The starting design is a nanobody that rests all three of its CDR loops on a heavy-metal-associated domain-containing protein from Gemmatimonadota. Every structure and binding outcome described here is computed, not measured.

Target: MENLTMNISGMTCGHCVSAVAQALKQLEGVQVEQVQVGTATVAYDPSRASPDQIAQAVESAGYEVRPVQLGRAPQSGAER

Starting nanobody: QVQLVESGGGLVRTGGSLRLSCAASGSDIASRNRKWYRQAPGLQREWIATIFSNGIAKYASSVEGRFTGSRENEETVYLYLNNLEPEDTAVYYCEVFLPWSSETYWGQGTQVTVSS

Backbone model:
């Protein structure tokens, strides 16, 4: 699983947070970690989903997406 | 192969109407948000509309109420230009942005000329 953090334009309220969370929860291979006004973080399986597919799901809810920073996968203990 | 192609531009009189179209080829870009920009000679390119992946549209204040965007299907979107004014004279472009590759795809543009 890799992490993805994105900036989301057009989110101004709590129901926008719910809409983005619901769109992301429909994706296979994606776990929603956090959705806040203006940002979202997911964990995803690179063999099952891609950053552009994740962005498209948010776009299909009527928002724009930009990467915050496309960094390395999180290093919470071990690296292969 | 990824391509965006605008068409439908032309010469019209003040108060006239045109329908622009933007055709996308390539499944990676066809399903994404589609934006319209325009550029008058000597000016910077100006955002005028976004037609979201779900078909909803948003507009710049300069064109709201006069321009209407719609999505016919994944590949094709339209921009209806109504009540045209000479200040609307520009080359009109459509655009798709892929955030993670940081790539922007533009069409070659279609000229709209509004005579007084």
């Amino acid at each position: 699983m890799e992490n993805l953090t994105m900036n989301i334009s057009g989110m101004t309220c709590g129901h926008c947070v719910s809409a983005v969370a619901q769109a992301l929860k429909q994706l296979e291979g994606v776990q929603v970690e956090q959705v806040q006004v203006g940002t979202a973080t997911v964990a995803y399986d690179p063999s099952r989903a891609s950053p552009d597919q994740i962005a498209q799901a948010v776009e299909s809810a009527g928002y724009e997406v930009r990467p915050v920073q496309l960094g390395r996968a999180p290093q919470s203990g071990a690296e292969r | 192969q990824v391509q965006l192609v605008e068409s439908g531009g032309g010469l019209v009189r003040t108060g006239g109407s045109l329908r622009l179209s933007c055709a996308a080829s390539g499944s990676d870009i066809a399903s994404r948000n589609r934006k319209w920009y325009r550029q008058a000679p000597g000016l910077q390119r100006e955002w005028i509309a976004t037609i979201f992946s779900n078909g909803i549209a948003k507009y710049a204040s300069s064109v709201e109420g006069r321009f209407t965007g719609s999505r016919e299907n994944e590949e094709t979107v339209y921009l209806y230009l109504n009540n045209l004014e000479p200040e609307d004279t520009a080359v009109y472009y459509c655009e798709v942005f892929l955030p993670w590759s940081s790539e922007t795809y533009w069409g070659q543009g279609t000229q709209v000329t509004v005579s007084s």

Residues are numbered sequentially along each chain, not by an antibody scheme, and belong to the nanobody unless marked as the target's.

In CDR1, Arg32 forms salt bridges with the target's helical Asp52 and Glu59. Asn33 hydrogen bonds to target Glu59 and Tyr63, and Lys35 pairs with target Glu64. CDR2 lies where that helix gives way to a loop, with Phe52 against target Gly62 and Tyr63. In CDR3, Pro99 covers target Val65 and Pro67, while Trp100 fills a hydrophobic patch that includes target Leu4, Met6, Pro51 and Ala55. This design is the first running best.

## Positions 50 and 52

Problem: What happens with Thr50 to Asn and Phe52 to Trp, both in CDR2?

Solution: The calculation disfavors the mutant, and it has no reliable pose. Thr50 only grazed target Glu64, while Phe52 lay on target Gly62 and Tyr63. The larger indole may fit poorly there, though either mutation could be responsible.

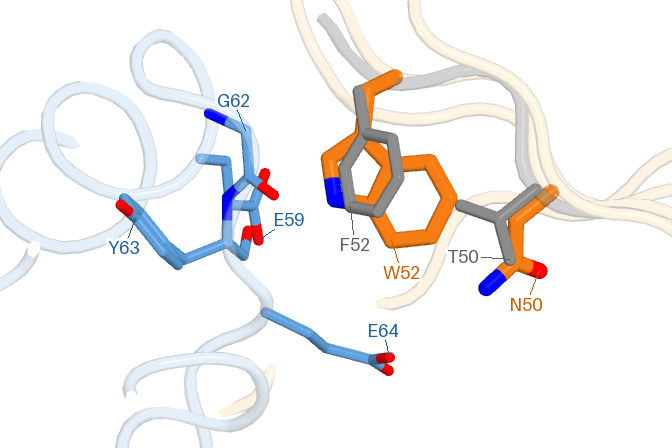
Phe52 to Trp and Thr50 to Asn near target Gly62, Tyr63 and Glu64, with old side chains gray, new ones orange and target residues blue. Each close-up shows one of several predicted models, with close polar atoms joined by dashes; the description keeps to bonds found in a majority of the models.

## Positions 53 and 99

Problem: How do Ser53 to Arg in CDR2 and Pro99 to Val in CDR3 fare?

Solution: The predicted effect is negative, and the placement becomes uncertain. Ser53 sat against target Glu59 and Ser60, and Pro99 against target Val65 and Pro67. Valine stays hydrophobic but lacks the ring that may hold CDR3 in shape.

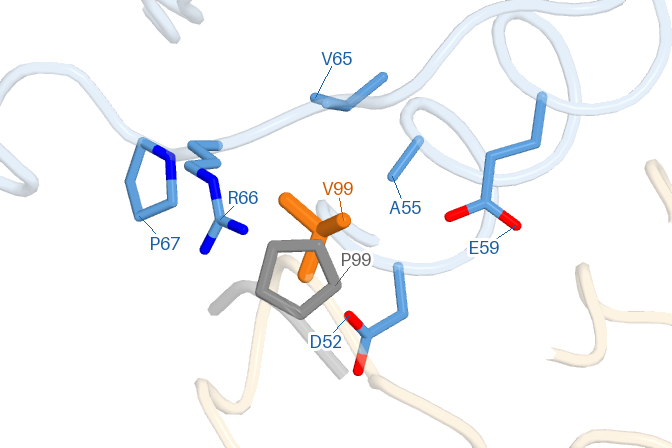
Pro99 to Val, overlaid on the earlier pose, near target Val65 and Pro67.

## Positions 56 and 100

Problem: What comes of Ile56 to Arg in CDR2 with Trp100 to Phe?

Solution: This mutant is favored and becomes the running best. Ile56 had no lasting contact, whereas Arg56 hydrogen bonds to the backbone of target Gly62. Phe100 keeps most of the hydrophobic patch and adds a backbone hydrogen bond to target Asp52. These gains apparently outweigh losing Arg32's salt bridge to that aspartate.

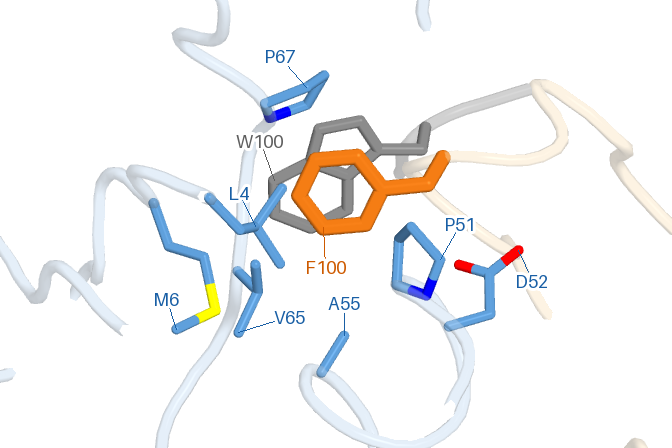
Trp100 to Phe among target Leu4, Met6, Pro51, Asp52, Ala55, Val65 and Pro67.

## Positions 32 and 103

Problem: How does the calculation treat Arg32 to Tyr with Glu103 to Val?

Solution: It disfavors them and finds no dependable pose. Glu103, in CDR3, had no regular partner, so suspicion falls on position 32, where tyrosine cannot replace the salt bridge to target Glu59.

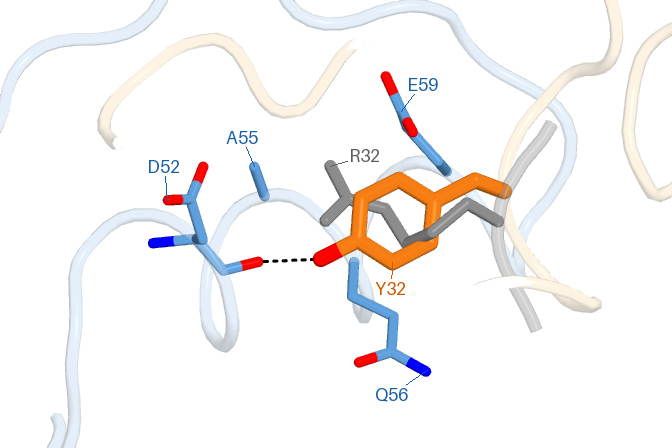
Arg32 to Tyr near target Asp52, Gln56 and Glu59.

## Positions 52 and 101

Problem: What about Phe52 to Asp and, in CDR3, Ser101 to Arg?

Solution: The predicted effect is strongly negative, with no trustworthy pose. Ser101 hydrogen bonded to target Asp52 through both backbone and side chain, a fit arginine may be too long to copy. The new aspartate also brings negative charge toward target Glu59 and Glu64.

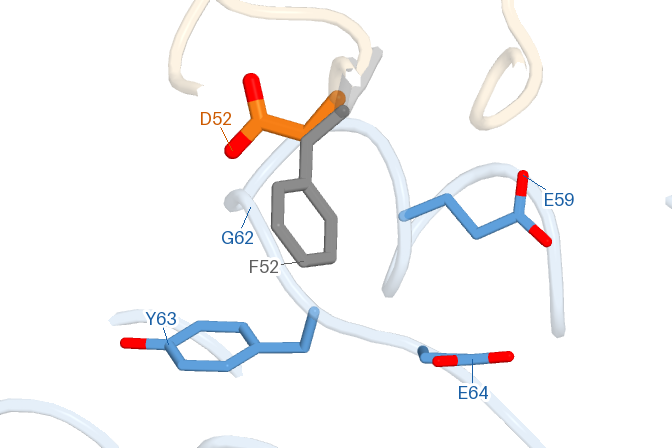
Phe52 to Asp, overlaid on the earlier pose, near target Glu59, Gly62, Tyr63 and Glu64.

## Positions 32 and 52

Problem: Where do Arg32 to Phe and Phe52 to Tyr lead?

Solution: The pair is disfavored. Phe32 lies along target Asp52, Ala55 and Gln56 but gives up the salt bridge to target Glu59. Tyr52 only brushes the loop that Phe52 covered. Added packing by Ser31, Leu98 and Pro99 does not appear to compensate.

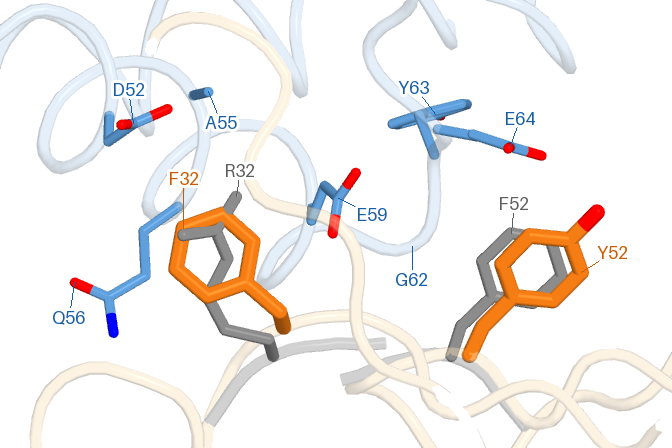
Arg32 to Phe and Phe52 to Tyr near target Asp52, Gln56, Glu59, Gly62 and Tyr63.

## Positions 31 and 53

Problem: What follows from Ser31 to Arg in CDR1 and Ser53 to Ala?

Solution: The predicted effect is positive, and both mutations enter the running best. Ser31 hardly reached target Gln56, while Arg31 rests on it and makes a backbone hydrogen bond. Ala53 keeps serine's contact with target Glu59, so the visible gain is at position 31, though neither mutation is tested alone.

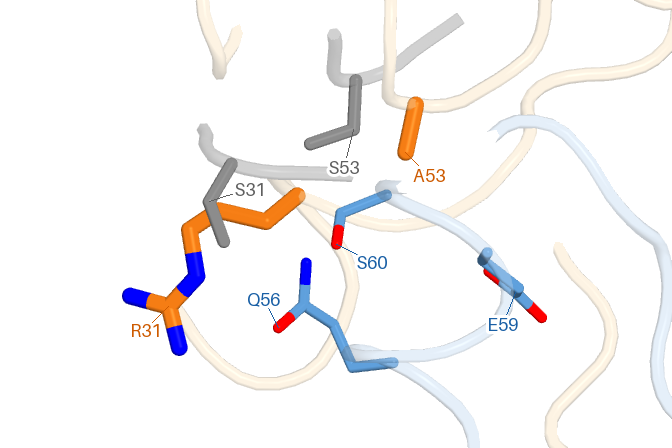
Ser53 to Ala and Ser31 to Arg beside target Gln56, Glu59 and Ser60.

## Positions 52, 53 and 99

Problem: How do Phe52 to Gln, Ala53 to His and Pro99 to Val combine?

Solution: The calculation strongly disfavors them and cannot settle on a pose. Packing on target Gly62, Tyr63, Glu59, Val65 and Pro67 is put at risk all at once. Val99 again accompanies an uncertain placement.

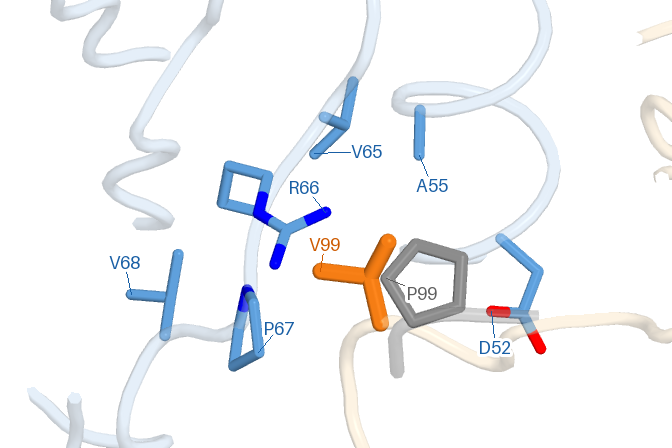
Pro99 to Val near target Val65, Arg66 and Pro67.

## Positions 30, 31 and 32

Problem: What if CDR1 takes Ala30 to Arg, Arg31 to Ser and Arg32 to Phe?

Solution: The predicted effect is large and negative. Ser31 still hydrogen bonds to target Gln56, but Phe32 again trades the salt bridge to target Glu59 for packing along the helix. Arg30, like the alanine before it, finds no steady partner, suggesting that the charge must be in the right place.

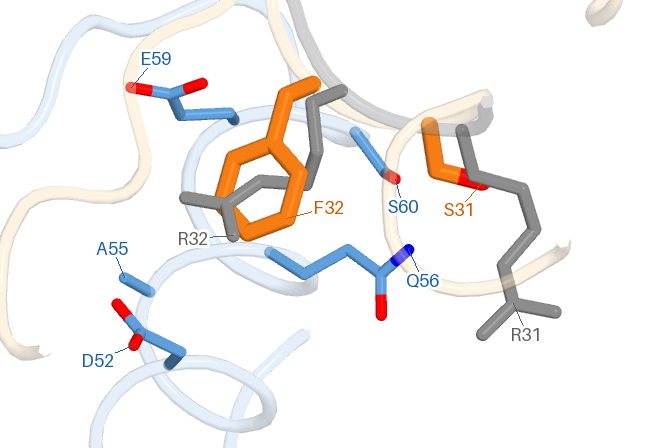
Arg32 to Phe and Arg31 to Ser along target Asp52, Ala55, Gln56 and Glu59.

## Positions 33, 35 and 53

Problem: What is the effect of Asn33 to Ile, Lys35 to Tyr and Ala53 to His?

Solution: The calculation is about neutral, so the running best stands. Ile33 keeps the backbone hydrogen bond to target Glu59 but loses the bond to target Tyr63. Tyr35 replaces the salt bridge to target Glu64 with a hydrogen bond, and His53 touches target Ser60 instead of Glu59. New contacts with the target's terminal Arg80 may offset the losses.

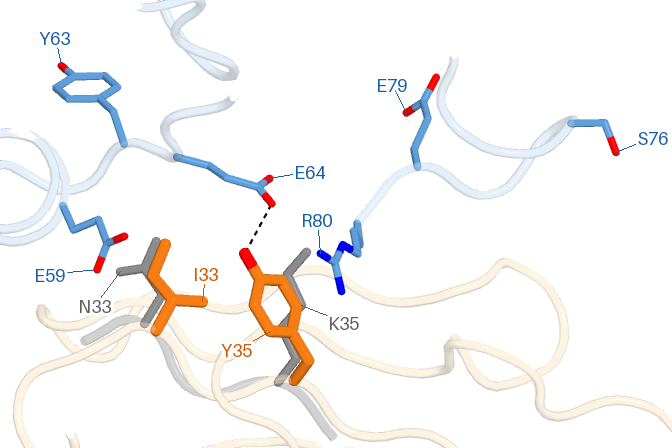
Asn33 to Ile and Lys35 to Tyr near target Glu59, Tyr63, Glu64 and Arg80.

## Positions 52, 56 and 100

Problem: How do Phe52 to Leu, Arg56 to Thr and Phe100 to Ile compare?

Solution: They are disfavored. Ile100 loses target Leu4, Met6 and Val65, probably because it reaches less far than an aromatic ring. Thr56 drops the hydrogen bond to target Gly62, and Leu52 touches only that glycine. Lys58 gains a salt bridge to target Glu64, but Ser101 loses a hydrogen bond to target Asp52.

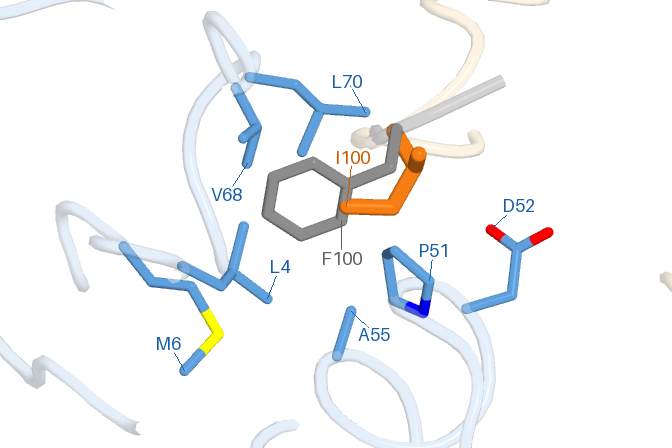
Phe100 to Ile near target Leu4, Met6, Pro51 and Ala55.

## Positions 53 and 98

Problem: What do Ala53 to Ser and, in CDR3, Leu98 to His do?

Solution: The calculation comes out strongly against them, leaving the pose unresolved. Ala53 sat on target Glu59, but earlier designs accommodated serine there, which points toward His98. Leu98 scarcely touched target Asp52, so its contacts offer little explanation.

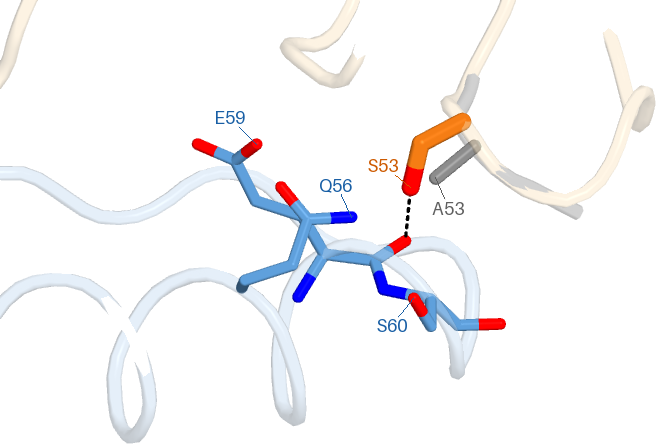
Ala53 to Ser beside target Gln56, Glu59 and Ser60.

## Positions 33, 99 and 104

Problem: What results from Asn33 to Asp, Pro99 to Val and Thr104 to Asn?

Solution: A strongly negative effect is predicted, without a credible pose. Asp33 would put negative charge against target Glu59 and cannot donate asparagine's hydrogen bond to the target Tyr63 backbone. Val99 is again a suspect, while Thr104, in CDR3, had no persistent contact to lose.

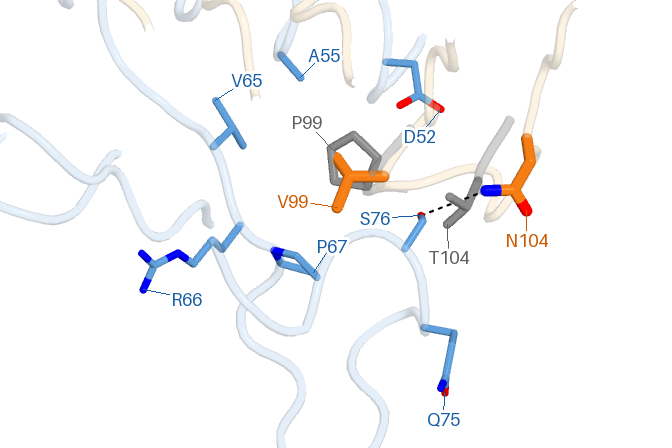
Pro99 to Val and Thr104 to Asn, with target Val65, Pro67, Gln75 and Ser76.

## Positions 52, 97 and 102

Problem: How does Phe52 to Thr fare with Phe97 to Leu and Ser102 to Leu in CDR3?

Solution: The mutant is strongly favored, and all three mutations carry forward. Phe97 and Ser102 had little or no contact. Now both leucines press on target Pro67 and Leu102 also covers target Val68, plausibly burying more hydrophobic surface. Thr52 keeps target Gly62 but releases target Tyr63, while Asn54 gains a hydrogen bond to the target Ala61 backbone.

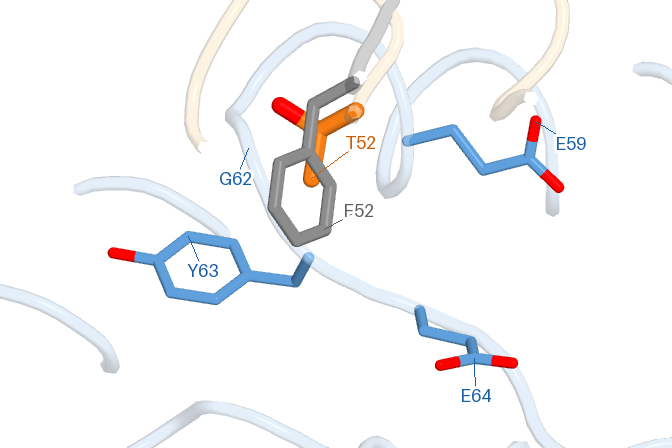
Phe52 to Thr near target Glu59, Gly62, Tyr63 and Glu64.

## Positions 58 and 102

Problem: What happens with Lys58 to Tyr in CDR2 and Leu102 to Val?

Solution: The predicted effect is sharply negative. Tyr58 makes more contact than lysine did, leaning on target Gly10 and hydrogen bonding to the target Gly62 backbone. The shorter Val102, however, loses target Pro67 and Val68, suggesting that leucine's reach matters.

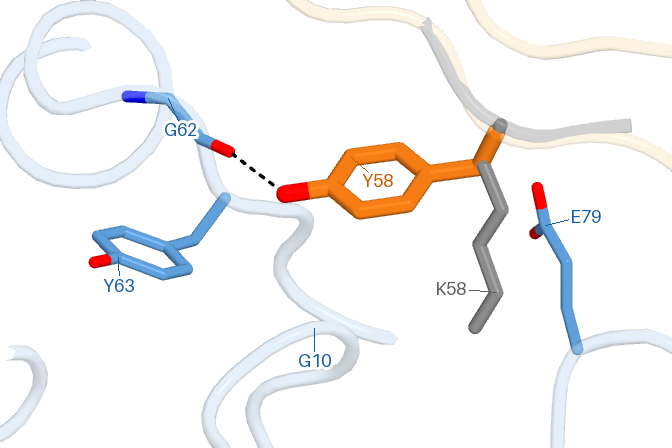
Lys58 to Tyr near target Gly10, Gly62 and Tyr63.

## Positions 28, 95 and 104

Problem: What comes of Asp28 to Ile in CDR1, with Glu95 to Phe and Thr104 to Ser in CDR3?

Solution: The calculation favors this mutant, making it the running best. None of these positions holds a steady contact before or after, so contacts do not explain the gain. Removing two negative charges might help against an acidic target surface.

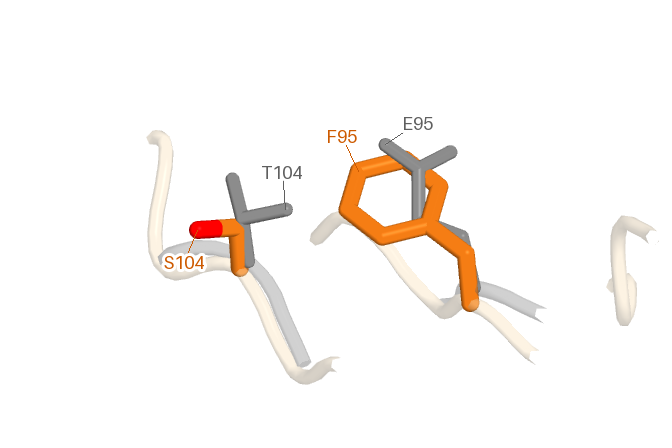
Glu95 to Phe and Thr104 to Ser, with no target residue close enough to draw.

## Positions 32, 35 and 98

Problem: How are Arg32 to Ser, Lys35 to Arg and Leu98 to Ile received?

Solution: They are heavily disfavored, and no convincing pose emerges. Serine cannot supply Arg32's salt bridge to target Glu59 and is probably too short to bond to the target Asp52 backbone. Arg35 keeps the charge that paired with target Glu64, while Ile98 reshapes a residue with hardly any contact.

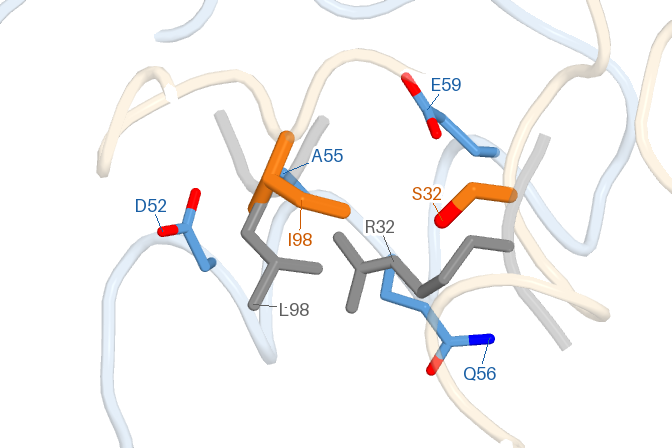
Arg32 to Ser and Leu98 to Ile near target Asp52, Gln56 and Glu59.

## Positions 56 and 98

Problem: What about Arg56 to Ser with Leu98 to Val?

Solution: The predicted effect is strongly negative. Arg56 was only skimming the target around Gly62, and Val98 actually adds packing on target Asp52. Arg31 loses its backbone hydrogen bond to target Gln56, but contacts alone hardly explain so large a drop.

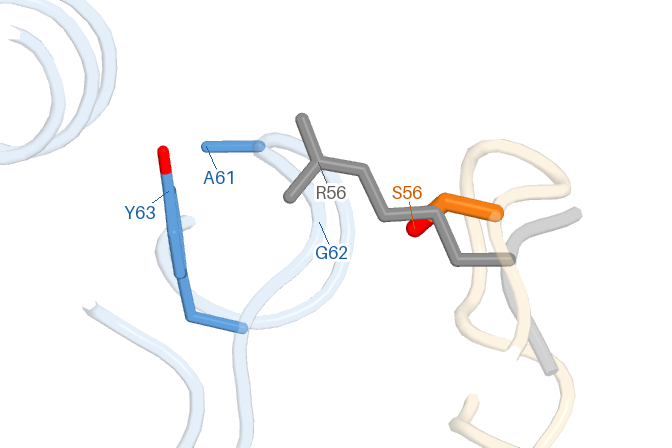
Arg56 to Ser near target Ala61, Gly62 and Tyr63.

## Positions 33, 35 and 56

Problem: Where do Asn33 to Tyr, Lys35 to Asn and Arg56 to Asn leave the design?

Solution: The calculation disfavors it by a wide margin. Tyr33 lies on target Tyr63 and Glu64 but loses both of asparagine's hydrogen bonds. Asn35 gives up the salt bridge to target Glu64, and Asn56 makes no steady contact. New backbone bonds from Ser27 and Ile28 to target Gln56 apparently cannot make up for this.

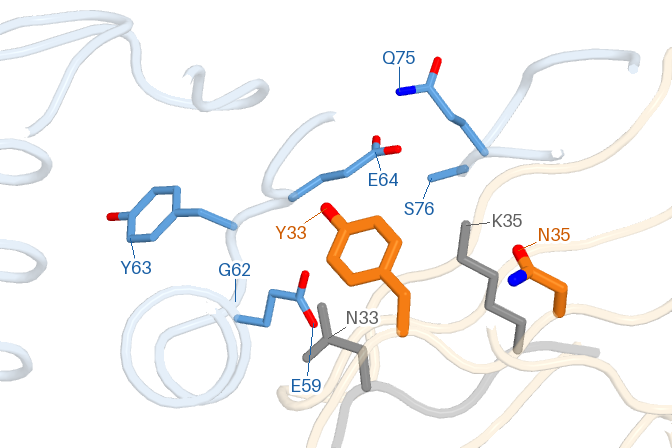
Asn33 to Tyr and Lys35 to Asn near target Glu59, Tyr63 and Glu64.

## What this target wants

The overall best is the mutant that added Ile28, Phe95 and Ser104. It also carries Arg31, Thr52, Ala53, Arg56, Leu97, Phe100 and Leu102. The calculation strongly favors it over the start and predicts its interface with confidence.

Final nanobody: QVQLVESGGGLVRTGGSLRLSCAASGSIIARRNRKWYRQAPGLQREWIATITANGRAKYASSVEGRFTGSRENEETVYLYLNNLEPEDTAVYYCFVLLPFSLESYWGQGTQVTVSS

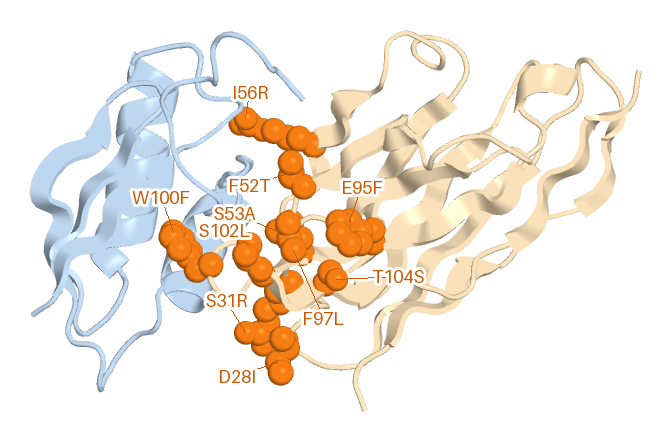
The final complex, with the target pale blue, the nanobody pale orange and side chains that differ from the start as orange spheres.

Because mutations came in groups, the lessons for single positions are inferences. In CDR1, the predictions favor polar partners for an acidic surface: Arg32 for target Glu59, Lys35 for target Glu64, and Asn33 bonding to target Glu59 and Tyr63. Arg31 adds a backbone bond to target Gln56. In CDR2, they favor compact Thr52 and Ala53 at the end of the target helix, with Asn54 bonding to its backbone and arginine at 56.

In CDR3, they favor hydrophobic side chains with enough reach: Phe100 in the patch around target Leu4 and Met6, Pro99 on target Val65, and leucines at 97 and 102 over target Pro67. Small, polar Ser101 suits target Asp52.

The predictions argue against replacing Arg32, Leu98 or Pro99, since every mutant that does so is disfavored. They also suggest avoiding shorter side chains at 56 and 102, isoleucine at 100, and new negative charges near target Glu59 and Glu64.